Q: The target is a putative quinol monooxygenase from Enterobacterales: MAEINTVTENNETRAPLTVVATITAGEGQAEAVEAALRTAVAEVTGEPGCEGYTLHADTENPQVFMMFERGSSLQALVHHSEAAPFRRLVSALEGRATLSVATSRPLC

The starting minibinder is: QSRFEKIERKVKLLEEILESVLKAVREGNREKAKEILKKYRDPIKQDAIFGLLAPAHYIFKVLYEQADAEEVEEVVERALRVLREYLEEERAAQ

In silico complex, binder last:
């Protein structure tokens, strides 16, 4: 925790965050992309501050996946981004998929 | 271009972006730092490698208004270290 201990805490930094990533596999890559995403789910779910990490498939396009991640805080998201499971996912997706990532905080 | 060369180019671009942000922060120009991150926001959100910087981007948006320059510098320096570690891991996997 030393790397983030100096971050100022307030309602916005302590509030839960939701990340929605839409992952579009390149032609012929859907199976490899799904496998990488499933591995990430298994590894990330145990991380401190992970309140959810769920993988969804688009109901119409088999190349499209959605990952829903809920972290308990901004610090939890930072920890996730520095961890080996996420780096392995990044390596597996590079050259195989494009992403659309949104981050949000709950309003209700 | 090889897979590794493409990754290396992306990582080096991210390093340049973060170093430009650091320069702006050290000069006390918080608006310039935000402008730089805003310019690269869409590429950052669309690429898996740029996901290594997503928390840094989010931290700048929230913390820069509420944190001092030393805290921002520390977070950016950690992000640079993560990028370099990723690049070394990719190089070793060649």
């Amino acid at each position: 925790m030393a790397e983030i201990n100096t971050v100022t805490e307030n309602n916005e930094t302590r509030a839960p965050l939701t990340v929605v990533a839409t992952i579009t596999a390149g032609e012929g890559q859907a199976e490899a992309v799904e496998a990488a995403l499933r591995t990430a789910v298994a590894e990330v779910t145990g991380e401190p501050g992970c309140e959810g990490y769920t993988l969804h498939a688009d109901t119409e396009n088999p190349q499209v996946f959605m990952m829903f991640e809920r972290g308990s805080s901004l610090q939890a998201l930072v920890h996730h981004s520095e961890a080996a499971p996420f780096r392995r996912l990044v390596s597996a997706l590079e050259g195989r998929a494009t992403l659309s990532v949104a981050t949000s905080r709950p309003l209700c | 271009q090889s897979r590794f060369e493409k990754i290396e180019r992306k990582v080096k671009l991210l390093e340049e972006i973060l170093e430009s942000v650091l320069k702006a922060v050290r000069e006390g120009n918080r608006e310039k730092a935000k402008e730089i991150l805003k310019k690269y926001r869409d590429p950052i959100k669309q690429d898996a490698i740029f996901g290594l910087l997503a928390p840094a981007h989010y931290i700048f948006k929230v913390l820069y208004e509420q944190a001092d320059a030393e805290e921002v510098e520390e977070v950016v320096e950690r992000a640079l270290r993560v990028l370099r570690e990723y690049l070394e891991e990719e190089r070793a996997a060649q």

Every structure and change in binding discussed here is a computational prediction rather than an experimental observation.

What happens to the binder with A48W, I49F, A67S and R78S together?

A: The modelled interaction gets much weaker, so the starting design remains the incumbent, the best so far. In its helix 3, Ala48 rests against target Leu93, and Ile49 against target Val90 and Glu94. Arg78 in helix 4 forms a salt bridge with target Glu82, while loop residue Ala67 has no steady contact. The mutant cannot be placed reliably on the target. Crowding by the aromatic rings and loss of the charge pair are both plausible causes.

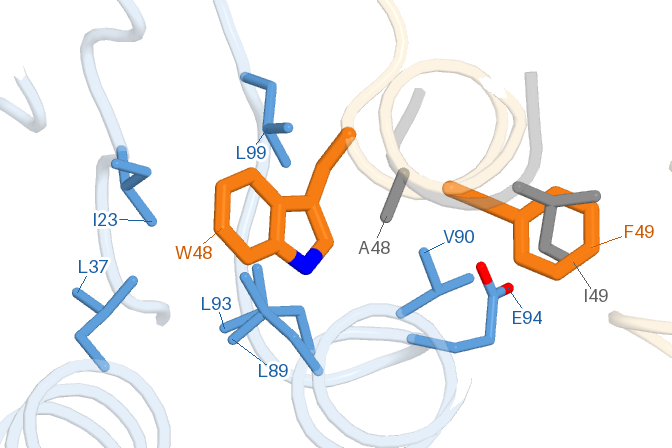
A48W and I49F overlaid on the incumbent's pose, with old side chains gray, new ones orange and target residues, including Val90, Leu93 and Glu94, blue. Throughout, dashed lines are the polar contacts of just the one model drawn; the discussion ignores those that don't recur across predictions.

Q: What does I59V do?

A: It leaves the modelled interaction about the same, and the incumbent stays. Neither side chain at this helix 3 position touches the target consistently, which may be why removing a carbon matters little. Binder Leu52 gains a contact with target Arg87, without evident benefit.

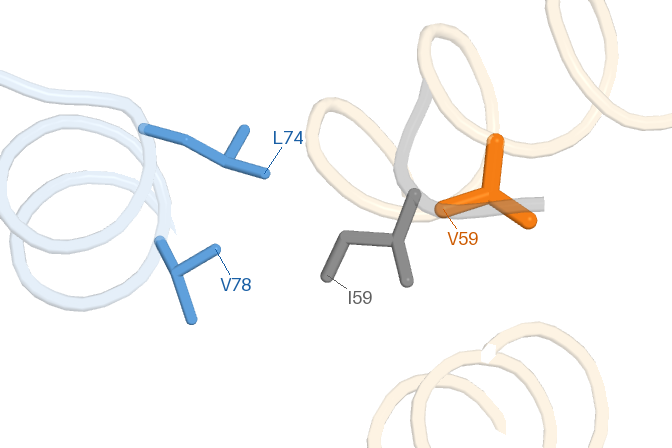
I59V, shown with target Leu74 and Val78.

Q: And D47K?

A: The modelled interaction becomes much weaker. The binder's loop residue Asp47 lies near target Glu94, another negative charge, so lysine might look helpful, yet the mutant has no dependable pose. The contacts do not explain this. Aspartate may help shape the entry into helix 3.

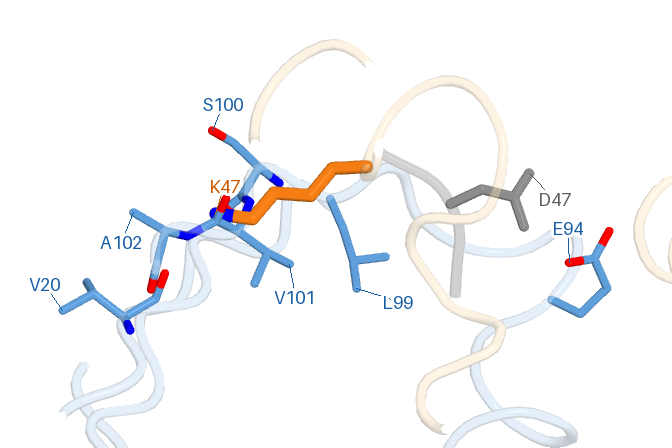
D47K overlaid on the incumbent's pose, with target residues including Glu94, Leu99 and Val101.

Q: How do R3I, P55L, I59L and V82Q fare together?

A: They give a much weaker modelled interaction. In the incumbent, Arg3 in helix 1 hydrogen-bonds to the backbone of target Ser91, Pro55 in helix 3 meets target Ser81, and Val82 in helix 4 meets target Glu82. Binder Ile59 has no steady partner. Isoleucine cannot replace arginine's side-chain hydrogen bond, but the mutant's placement is uncertain and no single change can be blamed.

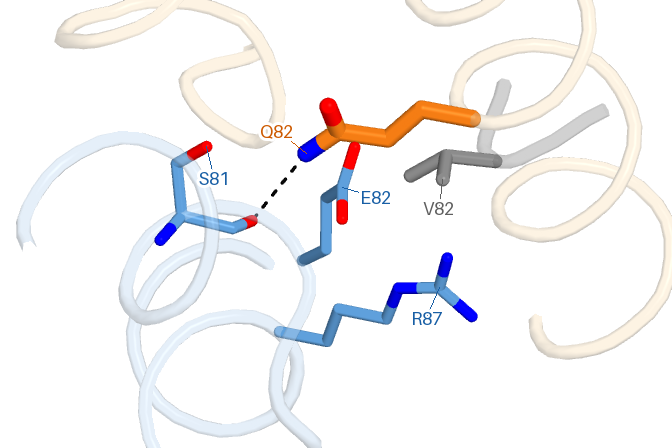
V82Q, shown with target Ser81, Glu82 and Arg87.

Q: What about E89T?

A: The modelled interaction gets weaker. Glu89 in the binder's helix 4 lies against target Arg87 and forms a salt bridge with it. Threonine keeps no steady contact, probably because it lacks both the reach and the charge.

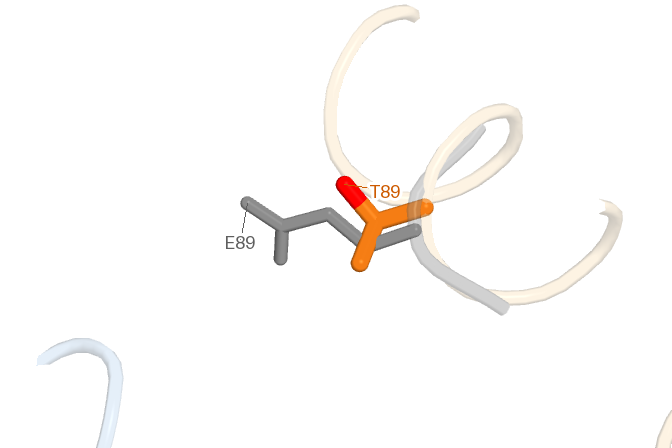
E89T, with the old binder overlaid on the new pose and no target residue near enough to draw.

Q: Suppose the changes are I7S, V62Y, R78Y and E85F?

A: Then the modelled interaction is much weaker. Beforehand, binder Ile7 in helix 1 leans on target Glu94, Arg78 pairs with target Glu82, Glu85 in helix 4 grazes target Arg87, and Val62 in helix 3 has no regular contact. No trustworthy pose emerges afterwards. Lost packing and lost charges could both contribute.

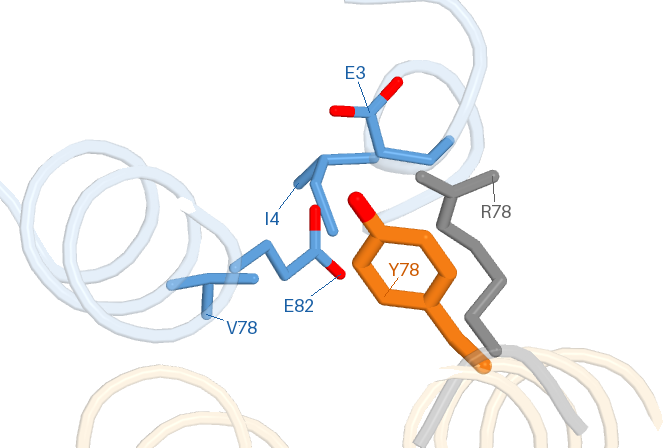
R78Y overlaid on the incumbent's pose, with target residues including Val78 and Glu82.

Q: What does R78Q do alone?

A: It weakens the modelled interaction. Neutral glutamine cannot keep the salt bridge to target Glu82, and the binder's placement becomes uncertain. Both earlier mutants lacking Arg78 also lose ground, which fits a useful role for this charge pair.

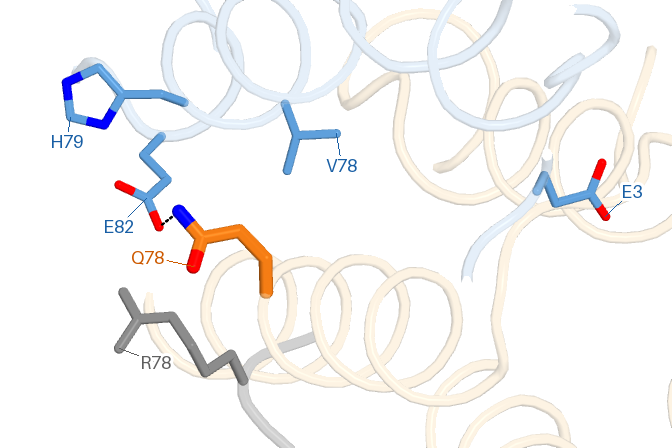
R78Q, shown with target Glu3, Val78, His79 and Glu82.

Q: How does Q46T turn out?

A: The modelled interaction gets stronger, and this mutant becomes the incumbent. Either loop residue makes a backbone-to-backbone hydrogen bond with target Leu99. Threonine, which branches close to the backbone, may favor the extended shape that suits pairing with a target strand. Elsewhere, binder Lys61 gains a salt bridge with target Glu12, though binder Glu65 also brings a like charge near it.

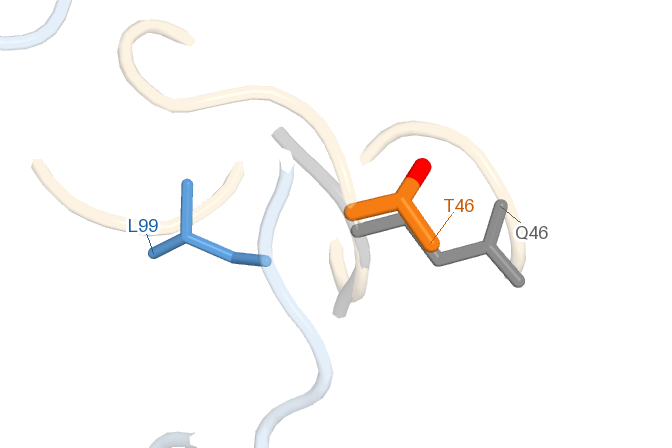
Q46T beside target Leu99.

Q: What comes of adding A48V, F50W, I59L and V82T?

A: A stronger modelled interaction, so all four join Q46T in the incumbent. Binder Ala48 touches target Val90 and Leu93, whereas Val48 meets target Leu93, Glu94, Ala97 and Thr98. Binder positions 50 and 59 in helix 3 have no steady contact before or after. Binder Val82 sits against target Glu82 and Arg87, but Thr82 only brushes target Ser81 and Glu82, and the binder's Lys61 salt bridge disappears. Valine may fill the space at 48 better, although its effect is not isolated.

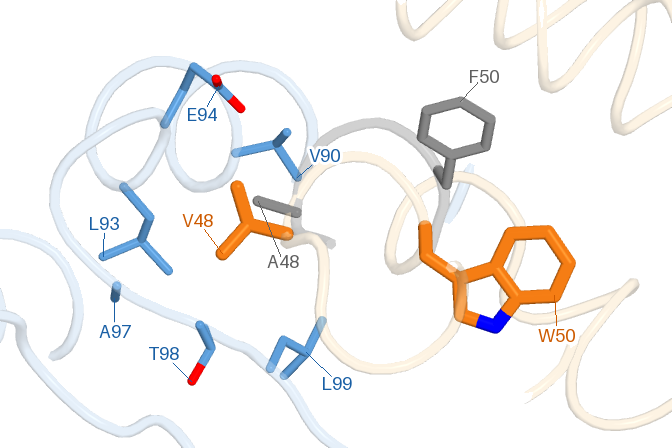
A48V and F50W, with target residues including Leu93, Glu94, Ala97 and Thr98.

Q: And R3L?

A: The modelled interaction weakens sharply. Binder Arg3 donates a hydrogen bond to the backbone of target Ser91, while leucine merely grazes target Glu94. This suggests that the position needs a long, polar side chain.

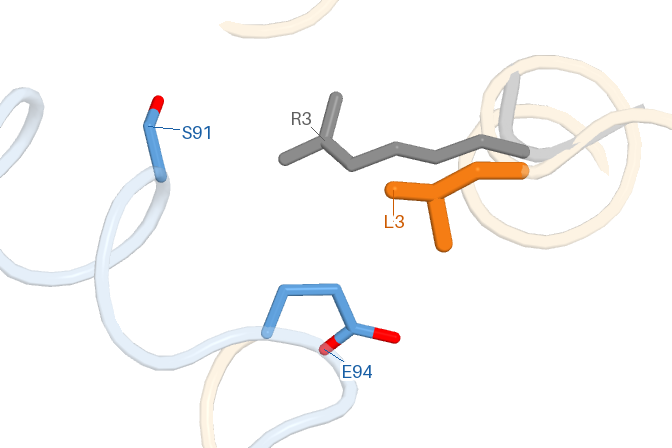
R3L, shown with target Ser91 and Glu94.

Q: What about K45Q, I49L, A54P and E89D?

A: This mutant's modelled interaction is much weaker. In the binder's loop, Lys45 lightly touches target Leu99 and Ser100, and glutamine only Leu99. Binder Ile49 presses against target Glu94, whereas leucine just skims it and target Val90. Pro54 in helix 3 brushes target Ser81, where alanine has no steady contact. Binder Asp89 keeps the salt bridge with target Arg87 but loses glutamate's packing. Looser packing or strain from proline could be responsible.

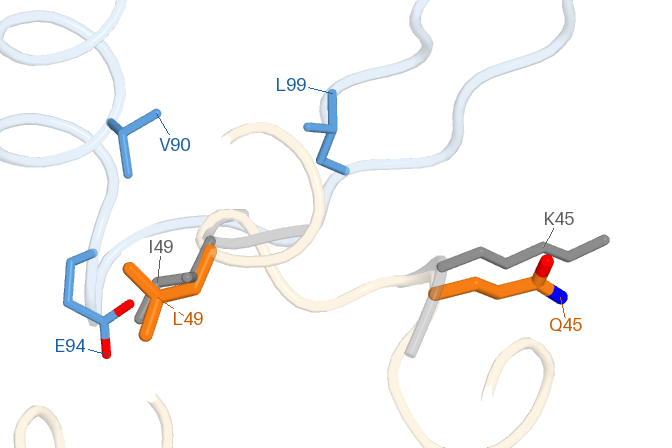
I49L and K45Q, shown with target Val90, Glu94 and Leu99.

Q: How does K10H compare with the incumbent?

A: The modelled interaction is far weaker. Lys10 in the binder's helix 1 forms a salt bridge with target Glu94, which histidine hardly reaches. Being shorter and mostly neutral, histidine is probably a poor partner for that carboxylate.

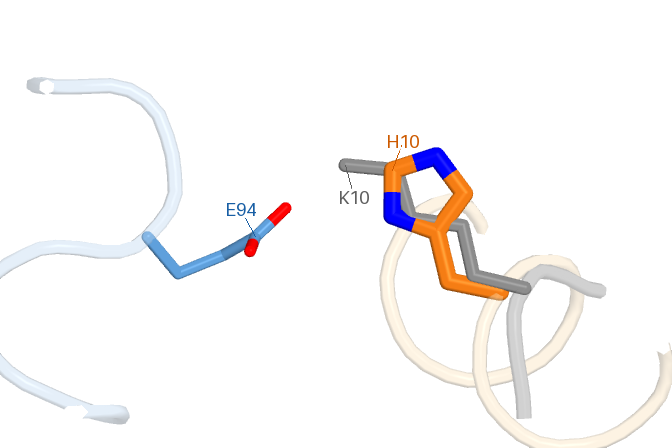
K10H beside target Glu94.

Q: What is the effect of Y86F?

A: The modelled interaction is essentially unchanged, and the incumbent keeps tyrosine. Both rings at this helix 4 position lie against target Val90 and Ser91. Phenylalanine also meets target Arg87, and binder Arg3 gains a hydrogen bond to the backbone of target Glu94. The hydroxyl appears dispensable.

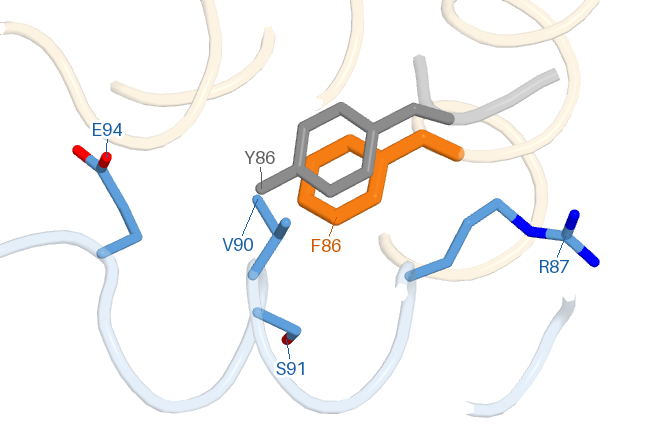
Y86F, shown with target Arg87, Val90, Ser91 and Glu94.

Q: And T82S?

A: That makes the modelled interaction weaker. Binder Thr82 brushes target Ser81 and Glu82, and serine brushes target Glu82 and Arg87. Such faint contacts explain little, though a branched side chain, like threonine or the original valine, may support local packing.

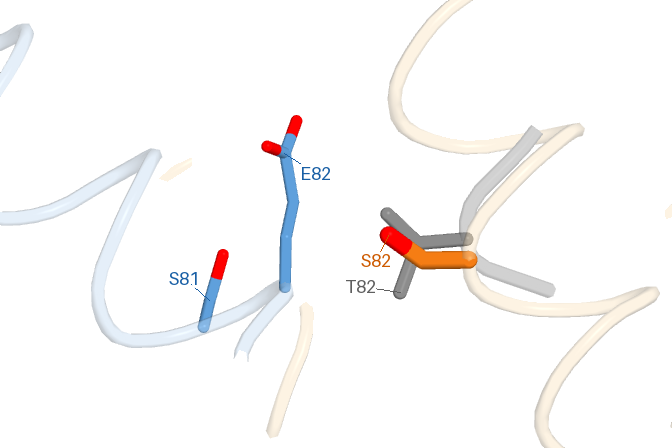
T82S, shown with target Ser81 and Glu82.

Q: What happens with E70I?

A: The modelled interaction holds about level, and the change is not kept. Neither residue at this helix 4 position engages the target steadily, which probably explains the tolerance.

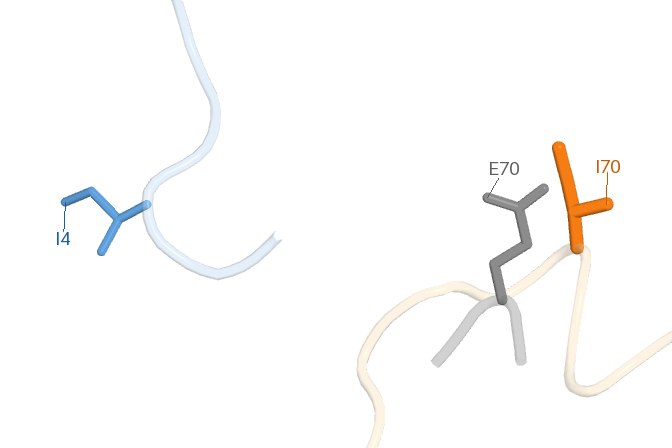
E70I, shown with target Ile4.

Q: What about I44F?

A: The modelled interaction gets much stronger, making this mutant the incumbent. Neither isoleucine nor phenylalanine at this loop position has a steady target contact. The gains appear in helix 3, where binder Ala54 now meets target Val101 and binder Leu59 settles against target Leu74 and Val78. The larger ring may adjust the binder's own packing so that this helix fits the nonpolar surface better.

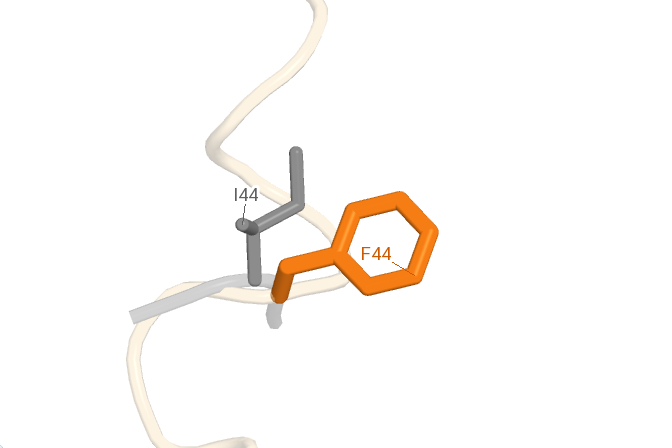
I44F, with no target residue near enough to draw.

Q: How does D47E fare?

A: The modelled interaction weakens. Like aspartate, glutamate leaves a negative charge near target Glu94, and binder Ala54 loses its contact with target Val101. Since lysine also does poorly here, aspartate's short shape may matter more than charge alone.

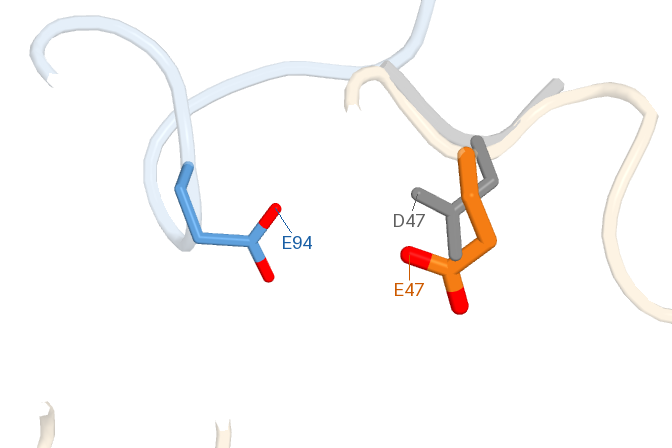
D47E beside target Glu94.

Q: And G51L?

A: A much weaker modelled interaction results. Gly51 in the binder's helix 3 lightly touches target Ser81, Phe86 and Leu99. Leucine presses against target Val90 and Leu99, and the binder shifts. Binder Tyr58 gains contact with target Val78, and Lys61 a salt bridge with target Glu12, but binder Ala54 leaves target Val101, and Pro55 leaves target Leu77 and Val78. Glycine probably lets the helix sit close.

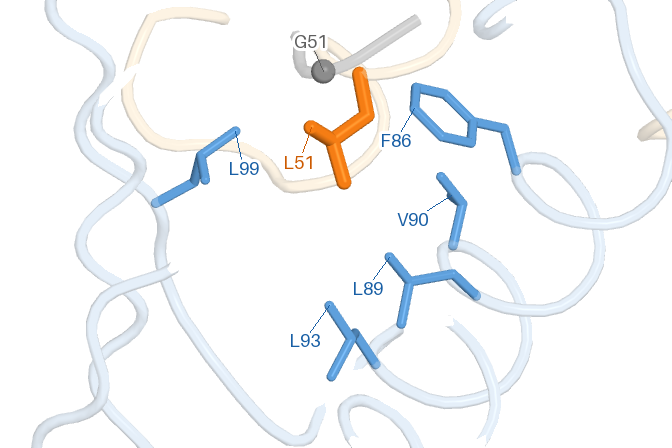
G51L, with target residues including Phe86, Val90 and Leu99.

Q: Which design is best overall?

A: The incumbent carrying I44F, Q46T, A48V, F50W, I59L and V82T, which has a confidently predicted interface and a much stronger modelled interaction than the start. Its sequence is: QSRFEKIERKVKLLEEILESVLKAVREGNREKAKEILKKYRDPFKTDVIWGLLAPAHYLFKVLYEQADAEEVEEVVERALRTLREYLEEERAAQ

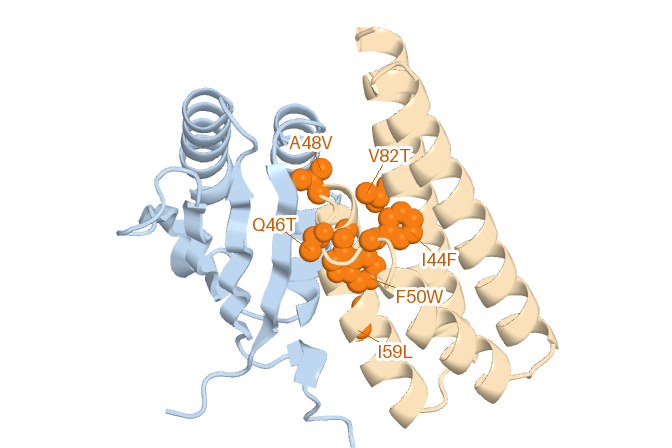
The whole final complex, with the target pale blue, the binder pale orange and side chains that differ from the start as orange spheres.

Q: What does this target want from a binder?

A: The predictions favor a close-fitting, largely nonpolar helix 3. Binder Val48 and Leu52 cover the area around target Val90, while Ala54, Pro55, Tyr58 and Leu59 spread across target Val101, Leu77, Val78 and Leu74. Phenylalanine at binder position 44 seems to support this indirectly, and threonine at 46 suits the backbone pairing with target Leu99. At binder position 86, either tyrosine or phenylalanine serves.

Around that surface, they favor long, charged binder side chains: Arg3 for target Ser91, Lys10 for target Glu94, Arg78 for target Glu82 and Glu89 for target Arg87. They argue against removing those polar partners, putting bulk at binder Gly51, trimming Thr82 to serine, or swapping Asp47 for lysine or glutamate, despite its like-charged neighbor on the target.